# Substitutions in a minibinder designed against an Atopobium minutum Mrr domain protein

The target is the restriction endonuclease type IV Mrr domain-containing protein from Atopobium minutum.

Target sequence: MSRQRAKGTRFETAIVRWLCSRTNNDGSTIYRKALSGMRDTGDIHIEAHGMIGIIEAKDHKQVAHALVERWQGQTIAERNNAHAEFGLLVIHTAGCGATEKSPTFGRNVVRMTLRDLSRISSAVIRIDGHEDSLWVQITLDDLLTLLED

Starting binder sequence: MARLKLPKDFRVRLRGILVEFIPLPDEDEDEPIYIFVDDEGNLTVTSDPEVAAQFPDAEVYVRVNGREYRLRRRR

Predicted starting complex, target first:
């Protein structure tokens, strides 16, 4: 297993452990996905507000804008492959811990489309066009707030 | 041709979370994006200036990609 793949697997596990511990989830609705058939469906299964979502997790040493744009496109494709209602891209952020025990783990960023935010937020969000082209970023700490809404 | 360039760190507080809007990719054409947050924490995002004109009293956060926008103040 490559060092990059091992880092990605550890980060995925950290996300699941962190979310489950903070939402009192036993892993039944937030868990690492098994390797599936011919199509990538994301790294983590998550359910929120009666909806099914996926999480794509990225832990890389260098994060360029073009690479993040590619990851955003992958997240949409994986959401669609999974027939999920929302897709989240979690990126290990410089200066933040990569393990669930780190006090800064909650500062790692989460990206999603504004449309997907509108599906999981209690706020009324009206979007007039550009549903999959507008992206937003929050922290994992703020994701906890969205999950509890 | 003007490029759409969002301000760095453009953020809106929405129901207790801090939402950062990600700049649109560089393009040959610019399209203005109007962002309105009302006092109840509701969000409207549109590129249609006629729709945007319907929100005179909401707190307005205008994300600009190389174009002039107007902020509307809260009452």
């Amino acid at each position: 297993m490559s060092r990059q793949r091992a880092k990605g697997t550890r980060f995925e596990t950290a996300i699941v452990r962190w979310l489950c511990s903070r939402t009192n989830n036993d892993g039944s609705t937030i868990y690492r996905k098994a390797l599936s058939g011919m199509r990538d469906t994301g790294d983590i299964h998550i359910e929120a507000h009666g909806m099914i979502g996926i999480i794509e997790a990225k832990d890389h040493k260098q994060v360029a804008h073009a690479l993040v744009e590619r990851w955003q496109g992958q997240t949409i494709a994986e959401r669609n492959n999974a027939h999920a209602e929302f897709g989240l891209l979690v990126i290990h952020t410089a200066g933040c811990g990569a393990t669930e025990k780190s006090p800064t783990f909650g500062r790692n960023v989460v990206r999603m489309t504004l449309r997907d935010l509108s599906r999981i937020s209690s706020a009324v969000i009206r979007i007039d066009g550009h549903e999959d082209s507008l992206w937003v970023q929050i922290t994992l700490d703020d994701l906890l707030t969205l999950l509890e809404d | 041709m003007a490029r759409l360039k969002l301000p760095k760190d453009f953020r809106v507080r929405l129901r207790g979370i801090l939402v950062e809007f990600i700049p649109l990719p560089d393009e040959d054409e610019d399209e203005p994006i109007y962002i309105f947050v009302d006092d109840e924490g509701n969000l409207t995002v549109t590129s249609d200036p006629e729709v945007a004109a319907q929100f005179p009293d909401a707190e307005v956060y205008v994300r600009v990609n190389g174009r002039e926008y107007r902020l509307r103040r809260r009452r």

All structures and binding outcomes described here are computational predictions, and none has been measured.

## The binder's second and fourth strands and nearby loops

Variant 1 introduces V19I and V45H into the parent, meaning the best design so far, initially the starting binder. V19 contacts target L117 and V136, while V45 rests against target L114 and forms backbone hydrogen bonds with target R126 and D128. Computed binding goes down sharply. I19 keeps the same partners, but H45 trades L114 for target I127 and loses the D128 bond. A bulky, polar ring probably fits this hydrophobic site poorly, although V19I may contribute.

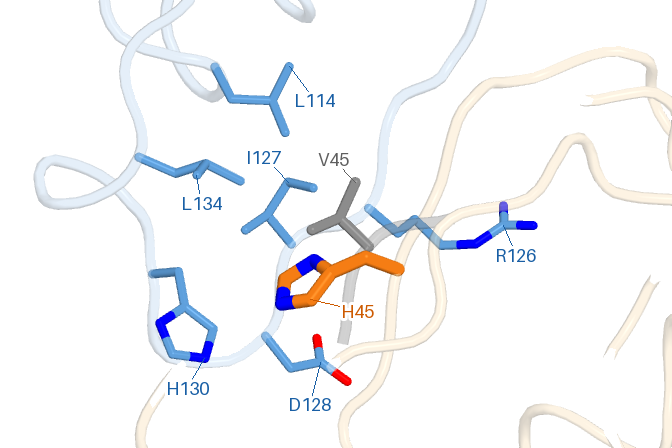
V45H is shown near target L114, R126, I127 and D128, with the old side chain gray, the new one orange and target residues blue. Here and below, any dashes link polar atoms that lie close in one sampled model; the text goes by what most predictions agree on, which may be fewer bonds.

Variant 2 combines F21Y and S47Y. F21 lies against target L114 and V136, and S47 hydrogen-bonds to target H130. The variant is a much poorer predicted binder. It cannot be placed reliably on the target, so its contacts are unknown. Burial of a hydroxyl at position 21 and crowding at 47 are both plausible causes.

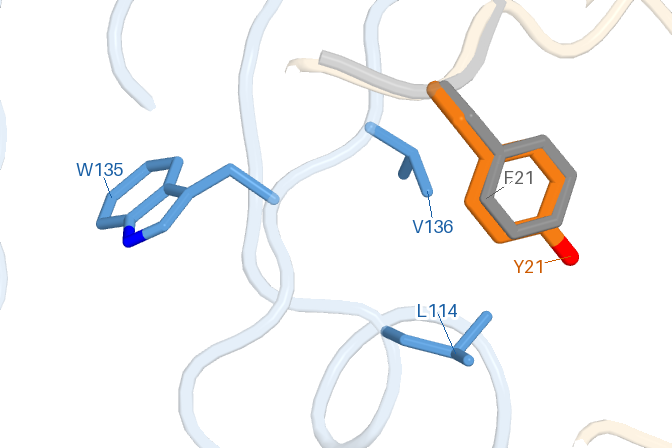
F21Y is shown with target L114, W135 and V136.

Variant 3 removes two loop charges through E31Q and D48Q. E31 hydrogen-bonds to target H130, and D48 sits near the similarly charged target D128. Computed binding is essentially unchanged, and the parent is kept. Q31 loses its hydrogen bond, and Q48 only grazes D128. Either both interactions matter little, or relief of the repulsion offsets the lost bond.

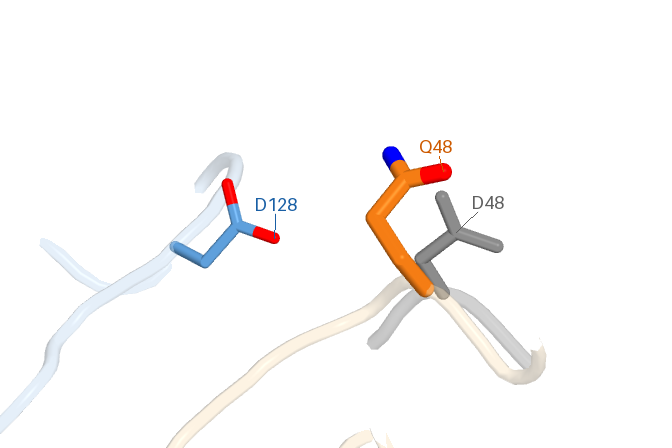
D48Q is shown beside target D128.

Variant 4 places I17G and E20P in the second strand. I17 contacts D142, T145 and L146 on a target helix, while E20 meets target Q137 through backbone pairing, a further hydrogen bond and packing. The pair is predicted to destabilize the complex severely, and no dependable binding mode emerges. Glycine removes the packing side chain, proline lacks the amide hydrogen used in strand pairing, and both tend to weaken strands, so either could be responsible.

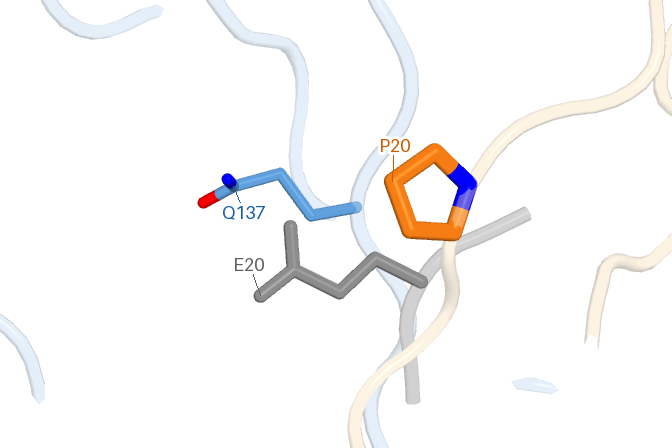
E20P is shown near target Q137, with the variant superimposed on the parent's pose.

Variant 5 carries R15K and L43F. R15 touches target A123, and L43 contacts target I125 while pairing its backbone with target V124 and R126. Computed binding goes down. Both new residues retain these contacts, but binder L14 exchanges target I125 for L117, and binder F21 gains target L134. The larger ring may disturb neighboring packing, though the contacts give no clear explanation.

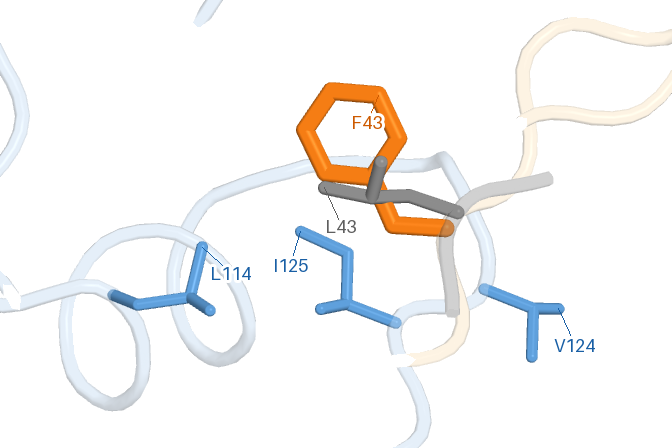
L43F is shown with target L114, V124 and I125.

Variant 6 pairs I17L with I22T. I17 lies on the target helix, and I22 contacts target R111, W135, V136 and Q137, with a backbone bond to W135. The result is a far poorer predicted binder. L17 keeps the helix contacts, but adjacent binder L18 loses its backbone hydrogen bond to target D142. T22 gains a hydrogen bond to W135 while giving up packing against W135 and Q137. Reduced nonpolar contact at 22 and altered shape at 17 may both count.

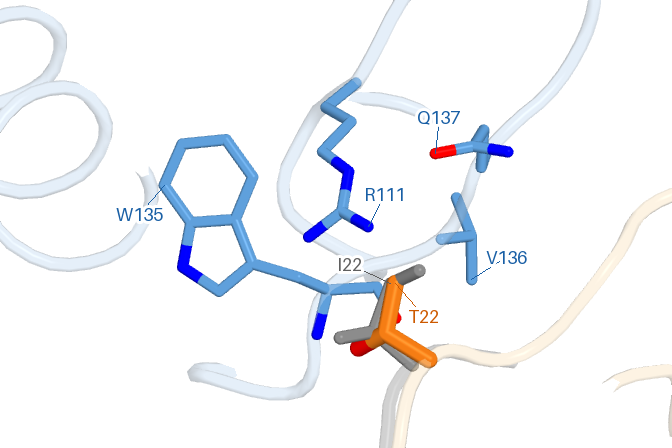
I22T is shown among target R111, W135, V136 and Q137.

Variant 7 makes E20S, opposite target Q137, and V45L, against target L114. Predicted stability stays about level, and neither substitution is carried forward. S20 keeps the backbone pairing but loses the additional hydrogen bond. L45 retains valine's contacts and also reaches target L134, while binder L14 and L18 lose contacts. Both sites appear to tolerate changes that preserve strand pairing, although opposing effects could cancel.

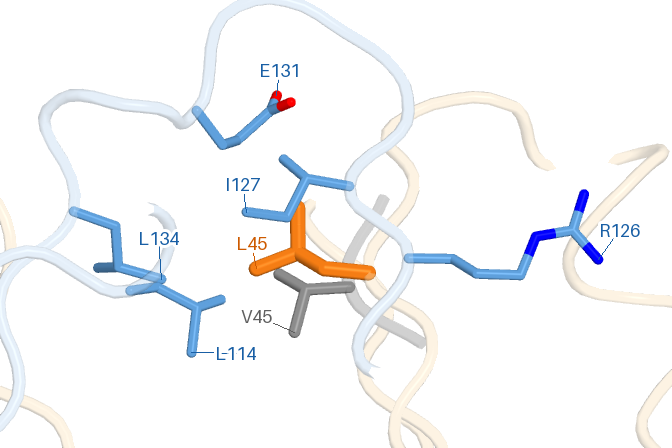
V45L is shown with target L114, R126, I127 and L134.

Variant 8 alters the fourth strand with L43Y and V45K. The original residues contact target I125 and L114, respectively, and together pair with the backbone of target V124, R126 and D128. Computed binding falls steeply, and the binder's placement becomes uncertain. A hydroxyl and a charge would probably be costly to bury against this nonpolar surface.

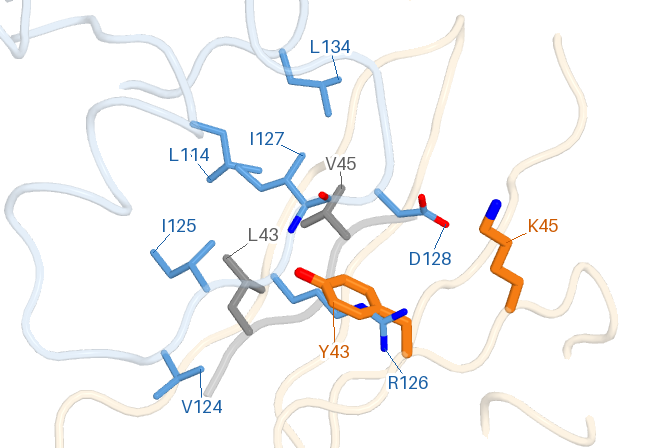
V45K and L43Y are shown near target L114, I125 and I127, with the variant superimposed on the parent's pose.

## Around the target helix and the A123 loop

Variant 9 contains L18A and R73L. L18 hydrogen-bonds through its backbone to target D142, whereas R73 makes no persistent contact. Computed binding holds steady, and the parent remains. A18 preserves the bond and L73 stays off the interface, suggesting that neither original side chain contributes much.

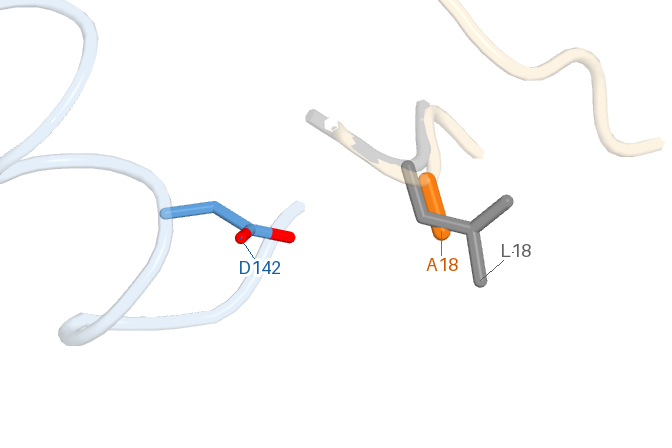
L18A is shown beside target D142.

Variant 10 introduces G16R and F36I. G16, in a loop, only brushes target D142, and F36, in the third strand, has no lasting contact with the target. The pair is predicted to stabilize the complex, and this variant becomes the parent. R16 lies along target T145 and forms a salt bridge with target D149, while I36 remains outside the interface. A long, positive side chain reaching an acidic patch is the likeliest explanation. However, F36I is not tested alone, and the close approach of binder D48 to target D128 also disappears.

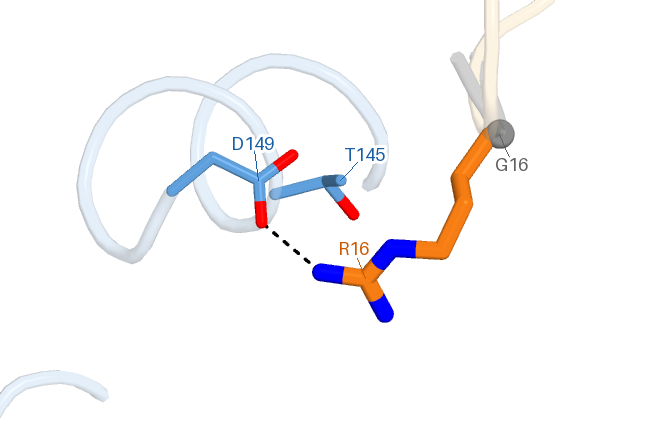
G16R is shown with target T145 and D149.

Variant 11 adds I17L and G41W to this parent. I17 contacts target D142, T145 and L146, and G41 lightly touches target A123. Computed binding drops greatly. The binder shifts, L17 loses L146, and W41 finds no stable partner. Tryptophan may be hard to accommodate in place of glycine, but the similar outcome of variant 6 also casts suspicion on I17L.

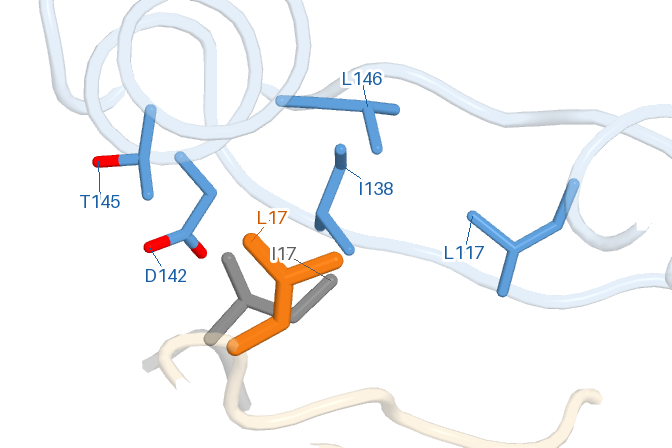
I17L is shown with target L117, I138, D142, T145 and L146.

Variant 12 combines L14Q and N42T. L14 sits against target A123 and I125, while N42 contacts target V124 and hydrogen-bonds to its backbone. This is a poorer predicted binder. Q14 forms hydrogen bonds to target S121 and the A123 backbone but leaves I125. T42 touches A123 and I125 and loses the V124 bond. The new interactions apparently do not repay the lost ones, perhaps because polar groups must shed water to form them.

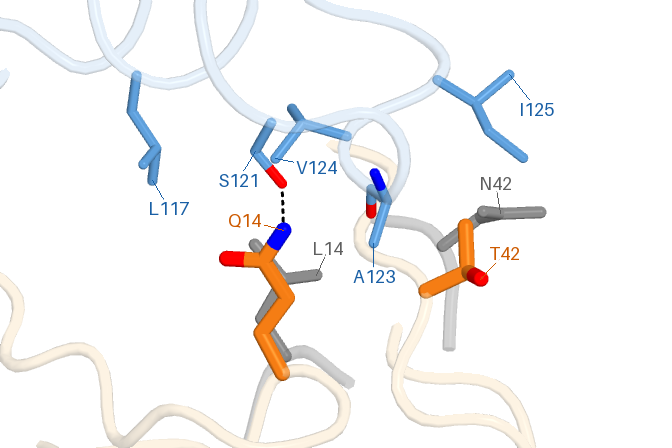
L14Q and N42T are shown with target S121, A123, V124 and I125.

## The paired strands and their flanks

Variant 13 carries M1Y and E20D. M1 has no regular target partner, and E20 pairs with target Q137. These substitutions are predicted to destabilize the complex strongly. The pose changes: Y1 meets target R126, D20 loses the hydrogen bonds to Q137, and binder R16 loses its salt bridge. Since the smaller serine is tolerated in variant 7, aspartate's poor fit to strands seems a likelier cause than length alone. Y1 could also favor the shifted pose.

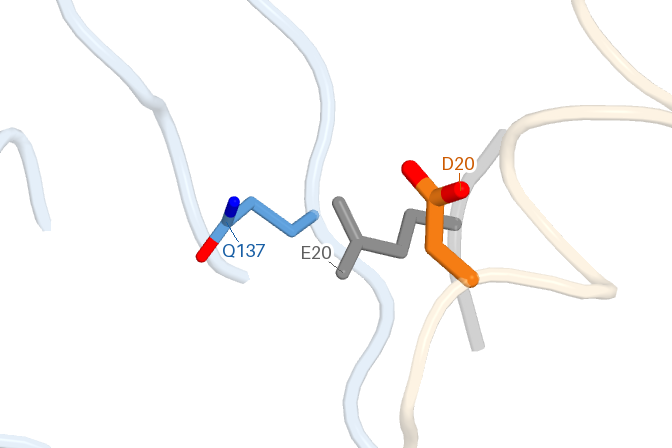
E20D is shown beside target Q137.

Variant 14 makes L4V, at a position without sustained target contact, and I17R, against target D142, T145 and L146. Computed binding decreases. V4 remains unengaged. R17 hydrogen-bonds to T145 but loses L146, and binder R16 loses both T145 and its salt bridge to target D149. A second arginine may displace its neighbor while sacrificing hydrophobic contact.

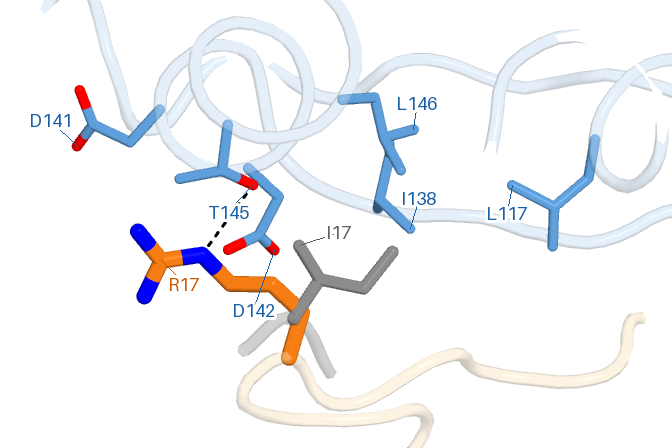
I17R is shown near target D141, D142, T145 and L146.

Variant 15 pairs R3D with T46H. R3 makes no consistent contact, and T46 hydrogen-bonds to target D128. Predicted binding is comparable to that of the parent, which is retained. D3 stays out of contact, and H46 leans against D128 without the hydrogen bond, suggesting that this bond is dispensable or that packing replaces it.

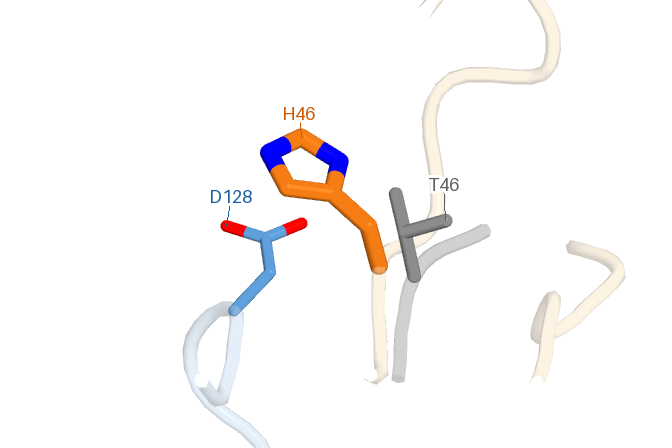
T46H is shown beside target D128.

Variant 16 contains L18Y and L43V. The L18 backbone bonds to target D142, and L43 contacts target I125 within the paired strands. The variant is predicted to form a less stable complex. Y18 loses the bond and only skims target Q137, I138 and D142. V43 keeps leucine's contacts, but binder V45 loses target L114. The shorter side chain may loosen this hydrophobic cluster, though the change at 18 could matter equally.

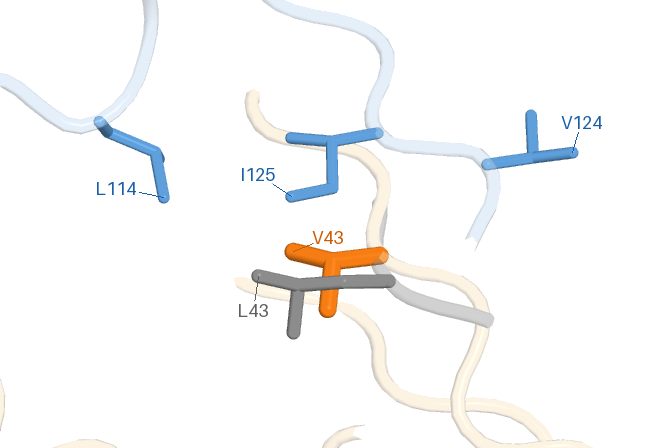
L43V is shown with target L114, V124 and I125.

Variant 17 introduces E20Q and E31D. E20 engages target Q137 through backbone and side chain, while E31 has no persistent contact in this parent. Computed binding goes up, and both substitutions are kept. Q20 retains only the backbone pairing, and D31 does not engage the target, so the contacts do not explain the gain. Removing a negative charge from a strand that runs past acidic target residues may help, but an effect of E31D cannot be excluded.

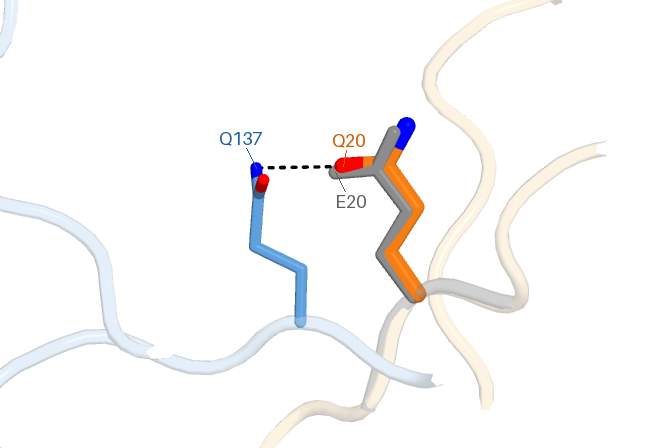
E20Q is shown beside target Q137.

## The interface as a whole

Variant 17 is the best design overall and carries G16R, E20Q, E31D and F36I. It is a far better predicted binder than the starting design, and its interface is modelled with confidence.

Final binder sequence: MARLKLPKDFRVRLRRILVQFIPLPDEDEDDPIYIIVDDEGNLTVTSDPEVAAQFPDAEVYVRVNGREYRLRRRR

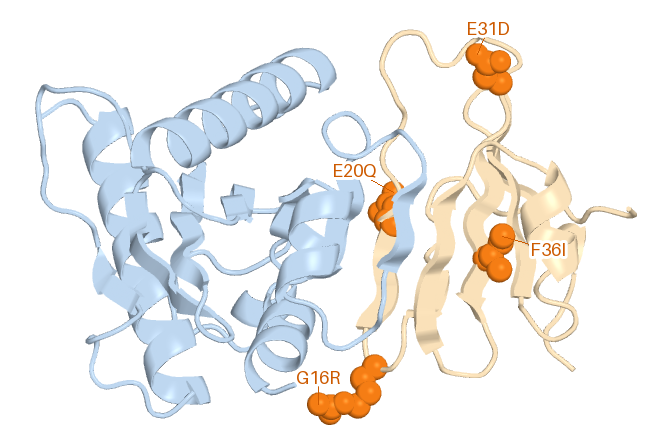
The final complex is shown with the target pale blue, the binder pale orange and the side chains that differ from the start as orange spheres.

The predictions favor a binder that pairs its backbone with two stretches of the target: binder positions 20 and 22 with target Q137 and W135, and binder positions 43 and 45 with target V124, R126 and D128. Because substitutions come in pairs, preferences at individual positions remain inferences.

Closely fitting hydrophobic side chains appear to carry the interface. The favored binder residues are isoleucine at 17 against the target helix, valine at 19, phenylalanine at 21 and isoleucine at 22 around target V136, leucines at 14 and 43 against target I125, and valine or leucine at 45 against target L114. Among polar residues, the predictions favor arginine at 16 near target D149, glutamine at 20, and asparagine at 42 bonding to the target V124 backbone. Binder positions 46 and 48 seem more permissive, and 18 accepts alanine.

The predictions disfavor polar or charged groups at the hydrophobic sites, even where they add hydrogen bonds. They also disfavor changes of size or branching at 17 and 43, and residues that tend to weaken the second strand, such as glycine at 17 and proline or aspartate at 20.